# An antibody Fv against an ArsR family regulator

The starting design is an antibody Fv that rests both chains against an ArsR family transcriptional regulator from a Candidatus Bathyarchaeota archaeon. Its heavy chain meets target helices, while its light chain spans a loop, a helix and nearby strands. All structures and outcomes here are model predictions, not experimental findings.

Target sequence: MEIEEVFSSKPRMKILRLVARLGALNVSDIARRIKLNYSTTNQHLKLLEAEGILQQRVYGRIRIYRFNDGAPKAIAVKNLIETWEQNK

Starting design: VH: EVQLVESGGDLVKPGGSLKLSCAASGFPFNLYALSWVRQTPDKRLEWVATISRDGSYTYYPDTVKGRFTISRDNAKNTLYLQMSSLKSEDTAMYYCTRALSYDDEIPDFMGYWGQGTSVTVSS VL: NIMMTQSPSSLAVSAGEKVTMNCKSSQSFYYDDRGMYRLAWYQQKPGQSPKLLIYWPFLQGSGVPDRFTGSGSGTDFTLTISSVQTEDLAVYYCHQTDDDGRNTFGGGTKLEIK

Modelled complex:
């Protein structure tokens, strides 16, 4: 997927900023904080996982998303967000 | 790469004072809460102090409250621990730590650790 | 006061064996906003600084092999190493934060390889 397609969505950018700031969150918590329904939030998370930016971790019924720390794309996106946040 | 380098550890007498420093690099220093954790000779870990990313909140256990002061200089990417009224039980390796995530006034976990600086309080 | 008790205090196993160690807290600190317990595990190899191993309390830290798993709930938590390697010789510490920002560590479990 092209870079502009990944980053053209306000909800996806809100998710990325939130996960960078808080480290790891479950799907319901993300949905609540960005003020979207669960299904729409999950679609964005699935897209970000498929791009290798976020990774899902599952323990029992708890599904958590965090940055995929080993992937170059995920490292670059996280660094972009942190640099932006440091300088606003 | 996140780096935390402690310095200023020394041999001091009981009742003395000492200031530790931690030079940080490889991350946006002003986004992250920082802590000091010490390891005593019996290998126990003890939390010593935490400071929020902008320095507006500080937290201490009762064992050091009133004797130790954590501070930070975000322009210099440096964390400090001012220790006074030192006791023999303050003898430890002192580690600088960074929170795993940011924008949290109270860090969840010590995500990164320095190599430590040794403090010995002895007559 | 919050107390963290680890057991056993030490154990020795052969490489390839499964290892389980326990951490018990006097109080439970479930973070409702995140849906997770405020518990972590740290590994300290000889001559090294502690390193974050497991947090929330089942997520591996950066670069942590999948053989390390965390589990538990309430006040009882477990660290499991599914097939111990010689490089896993270390002291393992559990840790939690409370709602007032206080941090407490367990006394540690020393793992030795026969």
């Amino acid at each position: 997927m092209e870079i502009e397609e990944v980053f053209s969505s306000k909800p996806r950018m809100k998710i990325l900023r939130l996960v960078a700031r808080l480290g790891a969150l479950n799907v319901s918590d993300i949905a609540r904080r960005i003020k979207l329904n669960y299904s729409t939030t999950n679609q964005h998370l699935k897209l970000l996982e498929a791009e290798g930016i976020l990774q899902q971790r599952v323990y029992g019924r708890i599904r958590i998303y965090r940055f995929n720390d080993g992937a170059p794309k995920a490292i670059a996106v996280k660094n972009l967000i942190e640099t932006w946040e440091q300088n606003k | 790469e996140v780096q935390l380098v402690e310095s200023g550890g020394d041999l001091v007498k009981p009742g003395g004072s000492l200031k530790l420093s931690c030079a940080a690099s490889g991350f946006p220093f002003n986004l992250y809460a920082l802590s000091w954790v010490r390891q005593t000779p019996d290998k126990r870990l003890e939390w010593v102090a935490t400071i929020s990313r902008d320095g507006s909140y500080t937290y201490y256990p009762d064992t050091v409250k009133g004797r130790f002061t954590i501070s930070r200089d975000n322009a210099k990417n440096t964390l400090y621990l001012q220790m006074s009224s030192l006791k023999s039980e303050d003898t430890a390796m002192y580690y600088c730590t960074r929170a795993l995530s940011y924008d949290d006034e109270i860090p969840d976990f010590m995500g990164y650790w320095g190599q430590g600086t040794s403090v010995t309080v002895s007559s | 006061n919050i107390m963290m008790t680890q057991s056993p205090s030490s154990l020795a196993v052969s490489a390839g064996e499964k290892v389980t160690m326990n951490c018990k807290s006097s109080q439970s600190f479930y973070y409702d906003d995140r849906g997770m317990y405020r518990l972590a595990w740290y590994q300290q190899k000889p001559g090294q600084s502690p390193k974050l191993l497991i947090y929330w309390p089942f997520l591996q830290g950066s670069g942590v092999p999948d053989r390390f798993t965390g589990s538990g709930s309430g006040t009882d938590f477990t660290l499991t190493i599914s097939s111990v390697q010689t490089e896993d010789l270390a002291v393992y510490y559990c840790h939690q934060t409370d709602d007032d920002g206080r941090n407490t560590f367990g006394g540690g479990t020393k793992l030795e390889i026969k």

Numbering is sequential along each chain. Heavy-chain CDR-H1 lies against target E82 and Q86, and CDR-H3 against R21 and L22. Light-chain CDR-L1 reaches the target loop around A24, while CDR-L2 faces target R57, Y59, I64 and R66. Each variant is compared with the working design, the best so far, and its mutations carry forward only where stated.

## The heavy-chain loops and their light-chain neighbors

What do heavy-chain P28F and L100M do? The ranking stays about level. The larger F28 adds target T83 to the proline's contacts with E82 and Q86, while position 100 has no lasting target contact either way.

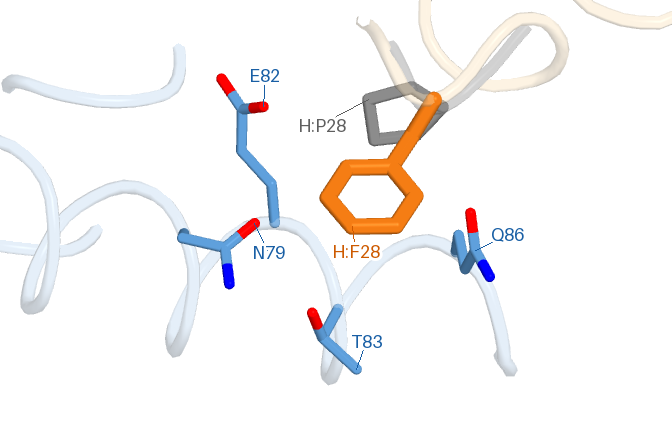
Heavy-chain P28F near target E82, T83 and Q86, with the old side chain gray, the new one orange and target residues blue. In every panel, a dashed line is a polar contact in that particular model; only those that persist from model to model count as bonds in the text.

How does heavy-chain Y102N fare with light-chain D33N and W56R? The variant ranks far worse, and the model cannot place it reliably. Heavy-chain Y102 lies against target A20, R21 and E82, light-chain D33 hydrogen-bonds to target R32, and light-chain W56 grazes target A24. Losing aromatic surface or becoming more positive near target arginines could hurt, but neither effect is isolated.

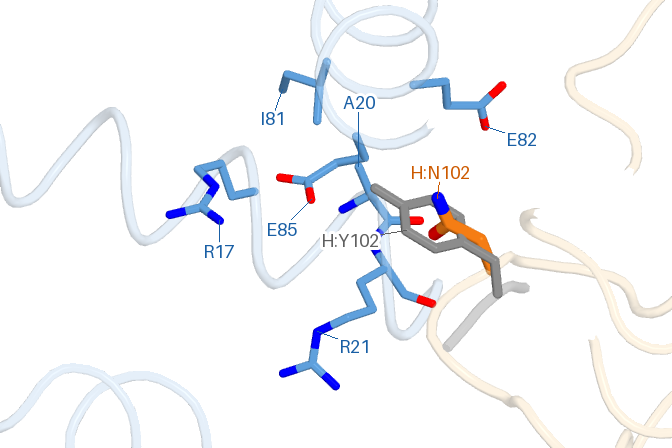
Heavy-chain Y102N, overlaid on the earlier pose, near target A20, R21 and E82.

What about heavy-chain P28F, L34M and Y57S? The calculation favors them, and all three enter the working design. F28 again adds target T83, while positions 34 and 57 make no persistent target contact. Since P28F also appears in a neutral variant, the contacts do not explain the gain.

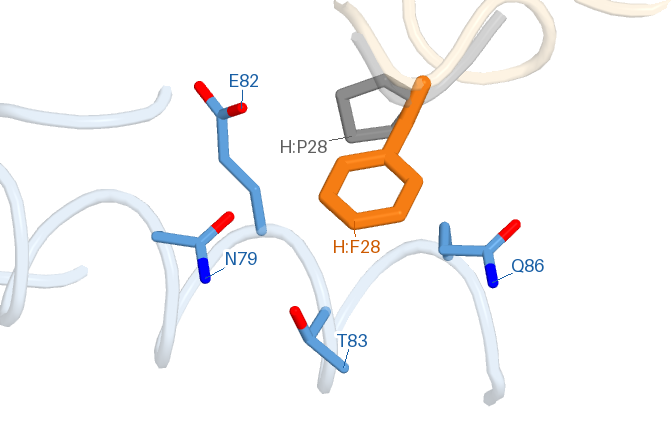
Heavy-chain P28F beside target E82, T83 and Q86.

What follows from heavy-chain F28T and L31K with light-chain R34Y? Binding becomes far less likely, by the model, which finds no dependable arrangement. The mutations replace both hydrophobic side chains lying against target E82 and Q86, plus an arginine that hydrogen-bonds to the target L22 backbone. Any could contribute.

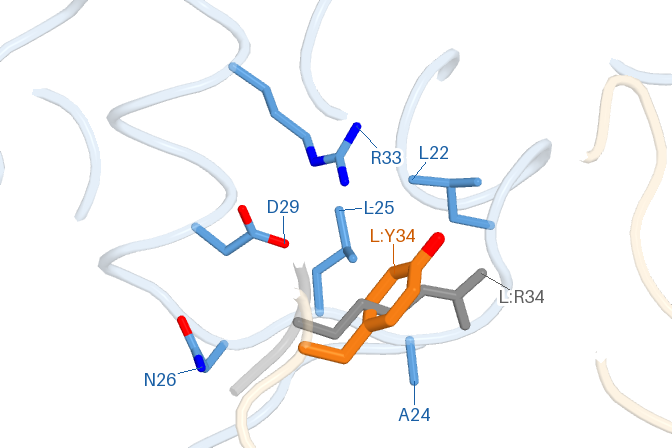
Light-chain R34Y near target L22, A24, N26 and D29.

## The light chain at the target loop

How does light-chain Y31D compare? It ranks better and is kept. Neither side chain holds a target contact, but nearby light-chain R34 gains a hydrogen bond to the target A24 backbone and a salt bridge to D29. Its packing against target L22 disappears, as does the bond from light-chain Q60 to target R57. The aspartate may help indirectly, by positioning R34.

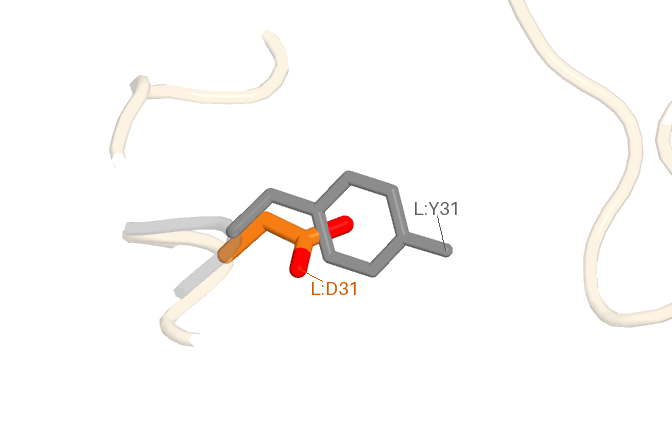
Light-chain Y31D, with no target residue near enough to draw.

What does light-chain R34Y do alone? It is predicted to destabilize the complex greatly. Arginine hydrogen-bonds to the backbone of target L22 and A24 and pairs with D29, whereas tyrosine merely leans on L22. Light-chain D33 also loses salt bridges to target R32 and R33, and light-chain M36 leaves target I64. The flexible, charged arginine appears to anchor its whole loop.

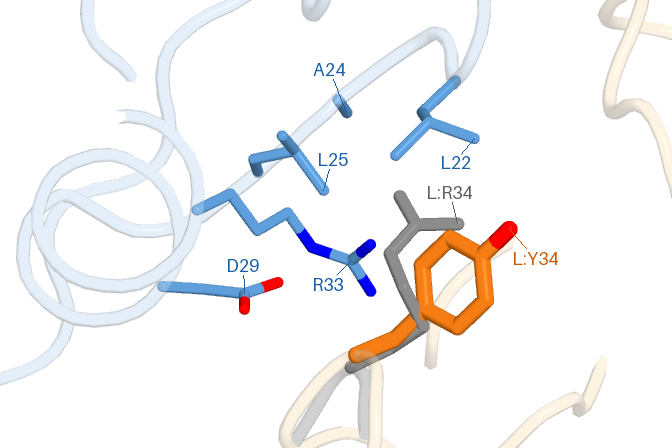
Light-chain R34Y beside target L22, A24 and D29.

And light-chain Y55W with S62R? The pair ranks worse. W55 trades tyrosine's hydrogen bond to target R66 for contact with G23 and A24, and R62 only brushes target D69. The added bulk may not repay the lost hydroxyl, though either mutation could be responsible.

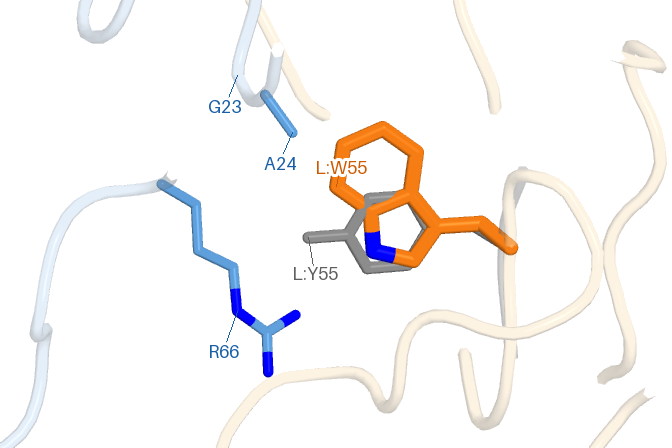
Light-chain Y55W near target G23, A24 and R66.

What happens with light-chain G35P? The calculation shows no clear preference. Glycine skims target I62, while proline settles against D29. That gain may be offset as light-chain R34 loses its backbone bond to target N26 and light-chain M36 loses target I64.

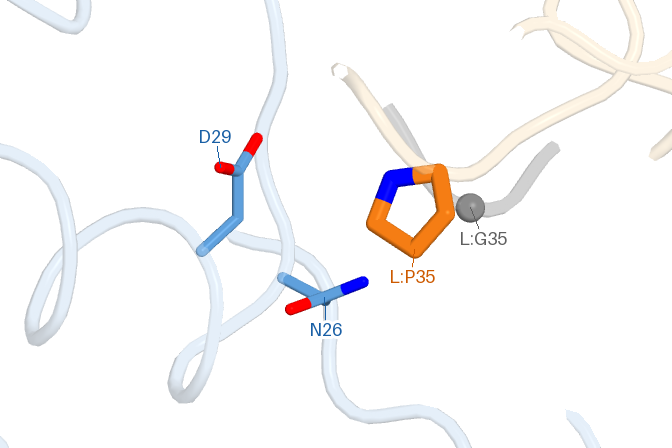
Light-chain G35P beside target N26 and D29.

## The target's helices and strands

How do heavy-chain Y102I and light-chain Q60D perform? They are strongly disfavored by the calculation. I102 keeps the backbone bond to target R21 but loses the ring's contacts with A20 and E82, and heavy-chain D103 loses its bonds to R21. D60 gains salt bridges to target R57 and R66, without rescuing the variant. The missing ring is a plausible cause, though it is not tested alone.

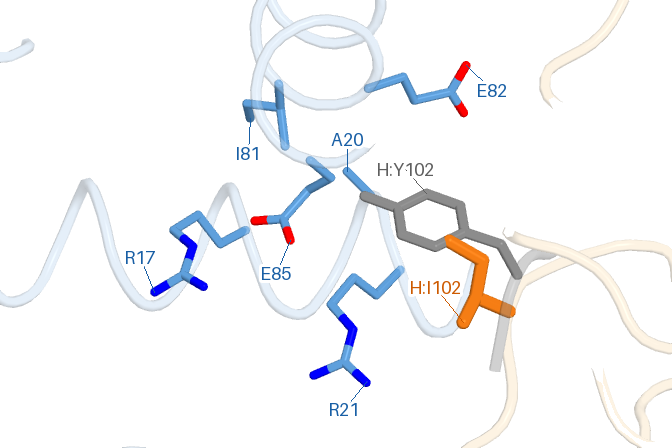
Heavy-chain Y102I near target A20, R21 and E82.

What comes of heavy-chain Y32F with light-chain M36R and L59Y? This variant ranks far worse, and its placement is uncertain. Y32F removes a hydroxyl suited to bonding with target E82, M36R puts charge beside hydrophobic target I64, and L59Y enlarges a residue already touching target R57, Y59 and I64. Their separate costs are unknown.

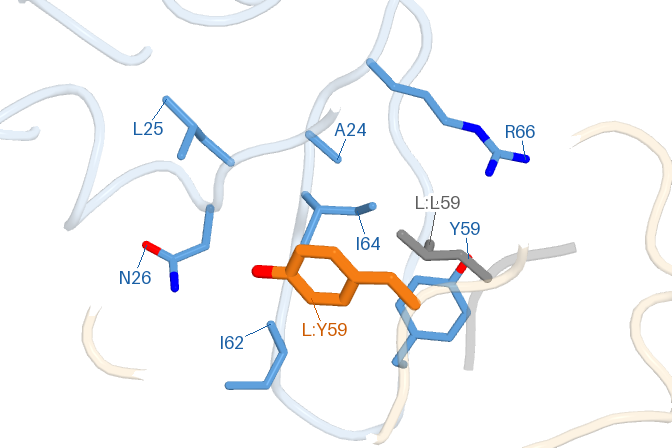
Light-chain L59Y near target Y59, I64 and R66.

What about heavy-chain L31P and D103Q with light-chain Y55F? By the model, the variant is much less likely to bind, and no reliable pose emerges. In the working design, L31 contacts target E82, E85 and Q86, D103 pairs with target R21, and Y55 bonds to target R66. All are put at risk, and proline may also distort CDR-H1.

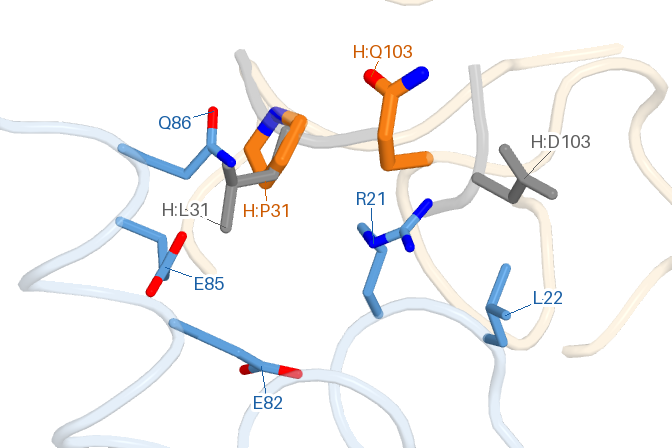
Heavy-chain L31P and D103Q with target R21, L22, E82, E85 and Q86.

How do heavy-chain S101T and light-chain P57A fare? They are predicted to stabilize the complex, and both are kept. Like serine, T101 bonds to the target R21 backbone and touches L22, while light-chain position 57 has no lasting target contact. The unchanged contacts leave the gain unexplained, although either mutation might adjust loop shape.

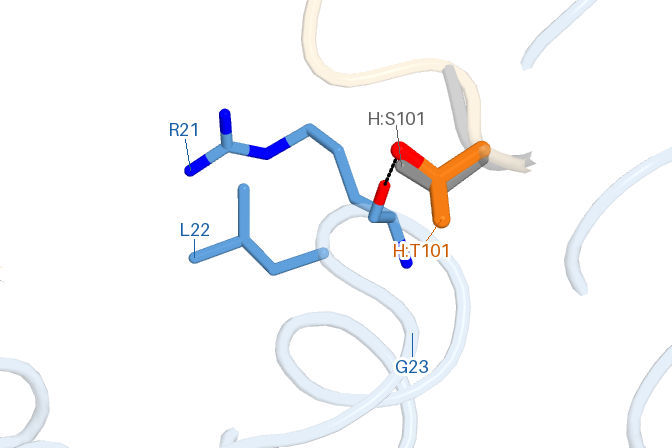
Heavy-chain S101T beside target R21, L22 and G23.

What do light-chain F58H and L59F do? Together they rank far worse. F58 covers target Y59 and I64, but the more polar histidine scarcely reaches Y59. Light-chain F59 keeps target I64 and swaps R57 for A24 and Y59. Light-chain R34 loses bonds to target L22 and N26, and light-chain M36 loses I64, suggesting that repacking here disturbs CDR-L1.

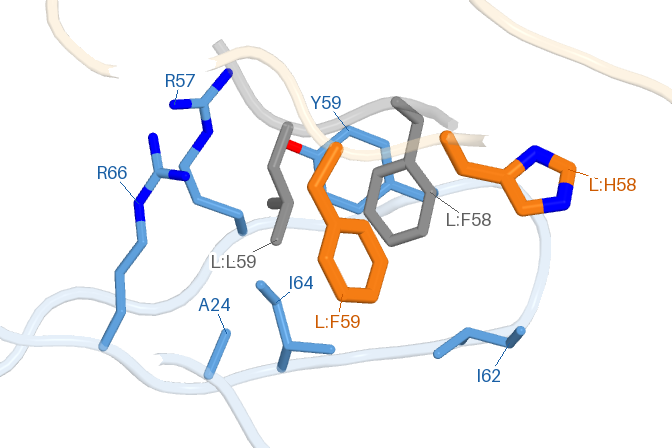
Light-chain F58H and L59F near target A24, R57, Y59 and I64.

## CDR-H1, CDR-L1 and CDR-H3

What happens when heavy-chain F28M and Y32F join light-chain R34Y? The calculation strongly disfavors the combination. M28 preserves the phenylalanine's contacts, but F32 cannot hydrogen-bond to target E82, and Y34 replaces arginine's polar network with packing against target L22 and L25. Given its effect alone, R34Y could account for much of the drop.

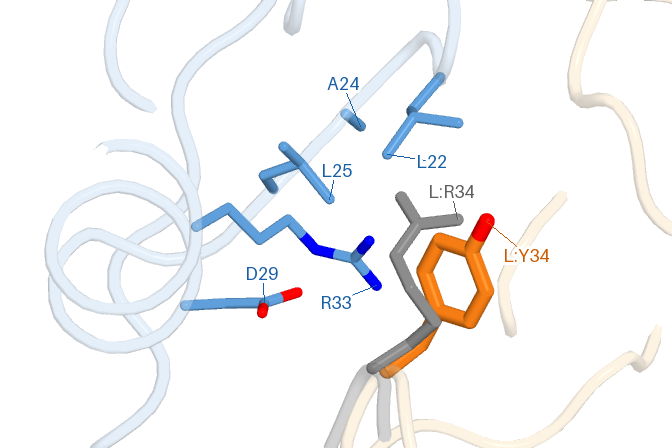
Light-chain R34Y near target L22, L25 and D29.

How does light-chain M36D compare? It is far less likely to bind, by the model. Methionine rests against target I64, while aspartate keeps no target contact. A short, charged side chain probably suits this hydrophobic spot poorly.

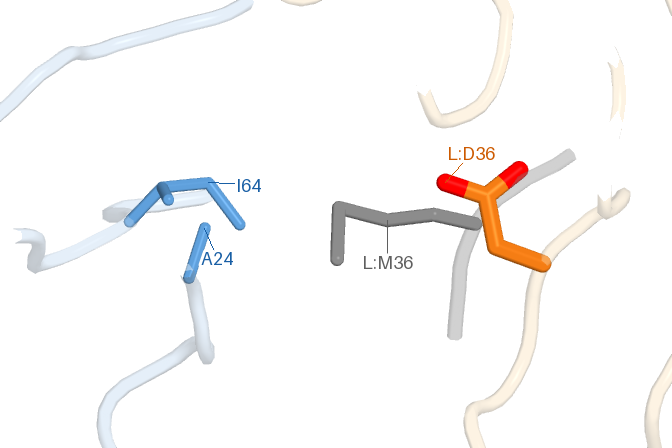
Light-chain M36D beside target A24 and I64.

And heavy-chain N30R? The ranking hardly moves. Asparagine only grazes target Q86, whereas arginine hydrogen-bonds to its side chain and backbone. Heavy-chain L31 loses its own contact with Q86, which may cancel the benefit.

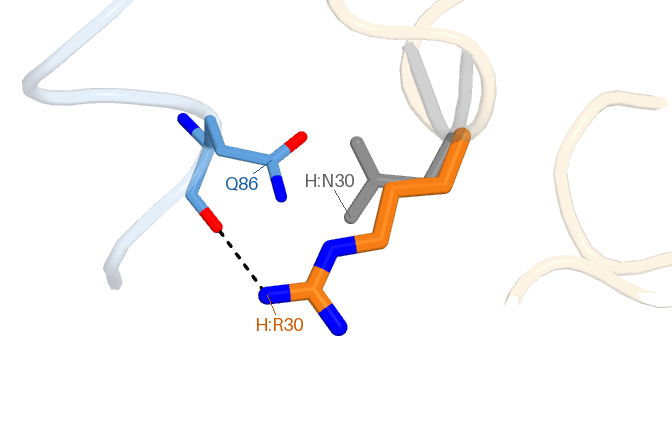
Heavy-chain N30R beside target Q86.

What does heavy-chain D103Q do alone? Predicted stability is essentially unchanged. Glutamine keeps contact with target L22 but gives up the salt bridge and backbone bond to R21. Those bonds seem dispensable here, which points toward heavy-chain L31P or light-chain Y55F in the earlier triple variant.

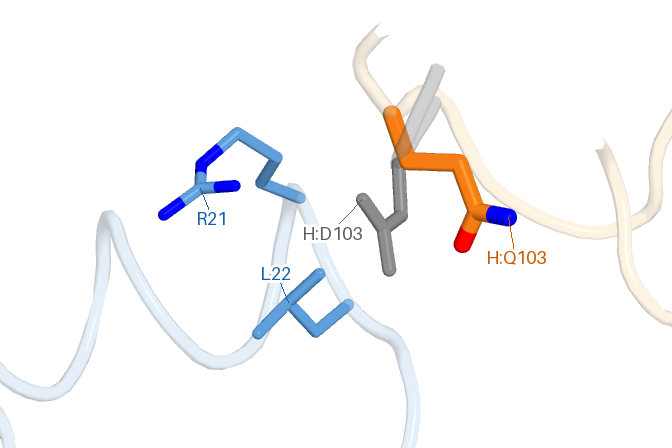
Heavy-chain D103Q beside target R21 and L22.

## The whole interface

The best design ranks far better than the start. It carries heavy-chain P28F, L34M, Y57S and S101T, with light-chain Y31D and P57A.

Final design: VH: EVQLVESGGDLVKPGGSLKLSCAASGFFFNLYAMSWVRQTPDKRLEWVATISRDGSSTYYPDTVKGRFTISRDNAKNTLYLQMSSLKSEDTAMYYCTRALTYDDEIPDFMGYWGQGTSVTVSS VL: NIMMTQSPSSLAVSAGEKVTMNCKSSQSFYDDDRGMYRLAWYQQKPGQSPKLLIYWAFLQGSGVPDRFTGSGSGTDFTLTISSVQTEDLAVYYCHQTDDDGRNTFGGGTKLEIK

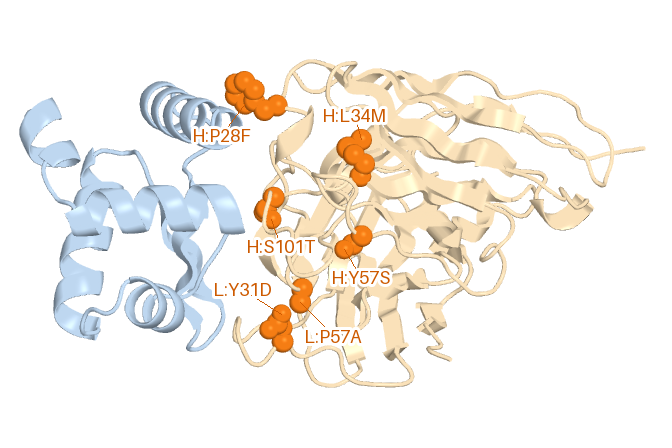
The final complex, with the target pale blue, the binder pale orange and mutated side chains as orange spheres.

The predictions most clearly favor arginine at light-chain 34, reaching the target backbone and D29, and a hydrophobic side chain such as methionine at light-chain 36, against target I64. Evidence from combined mutations also supports heavy-chain L31, Y32 and Y102 around target E82, light-chain Y55 bonding to target R66, and nonpolar light-chain F58 and L59 on the target strands.

The favored changes mostly lie outside direct contact and leave these residues in place. The predictions argue against tyrosine at light-chain 34, charge at light-chain 36 and, less certainly, losing the ring at heavy-chain 102. They also caution against counting on an extra hydrogen bond or salt bridge when existing packing is lost.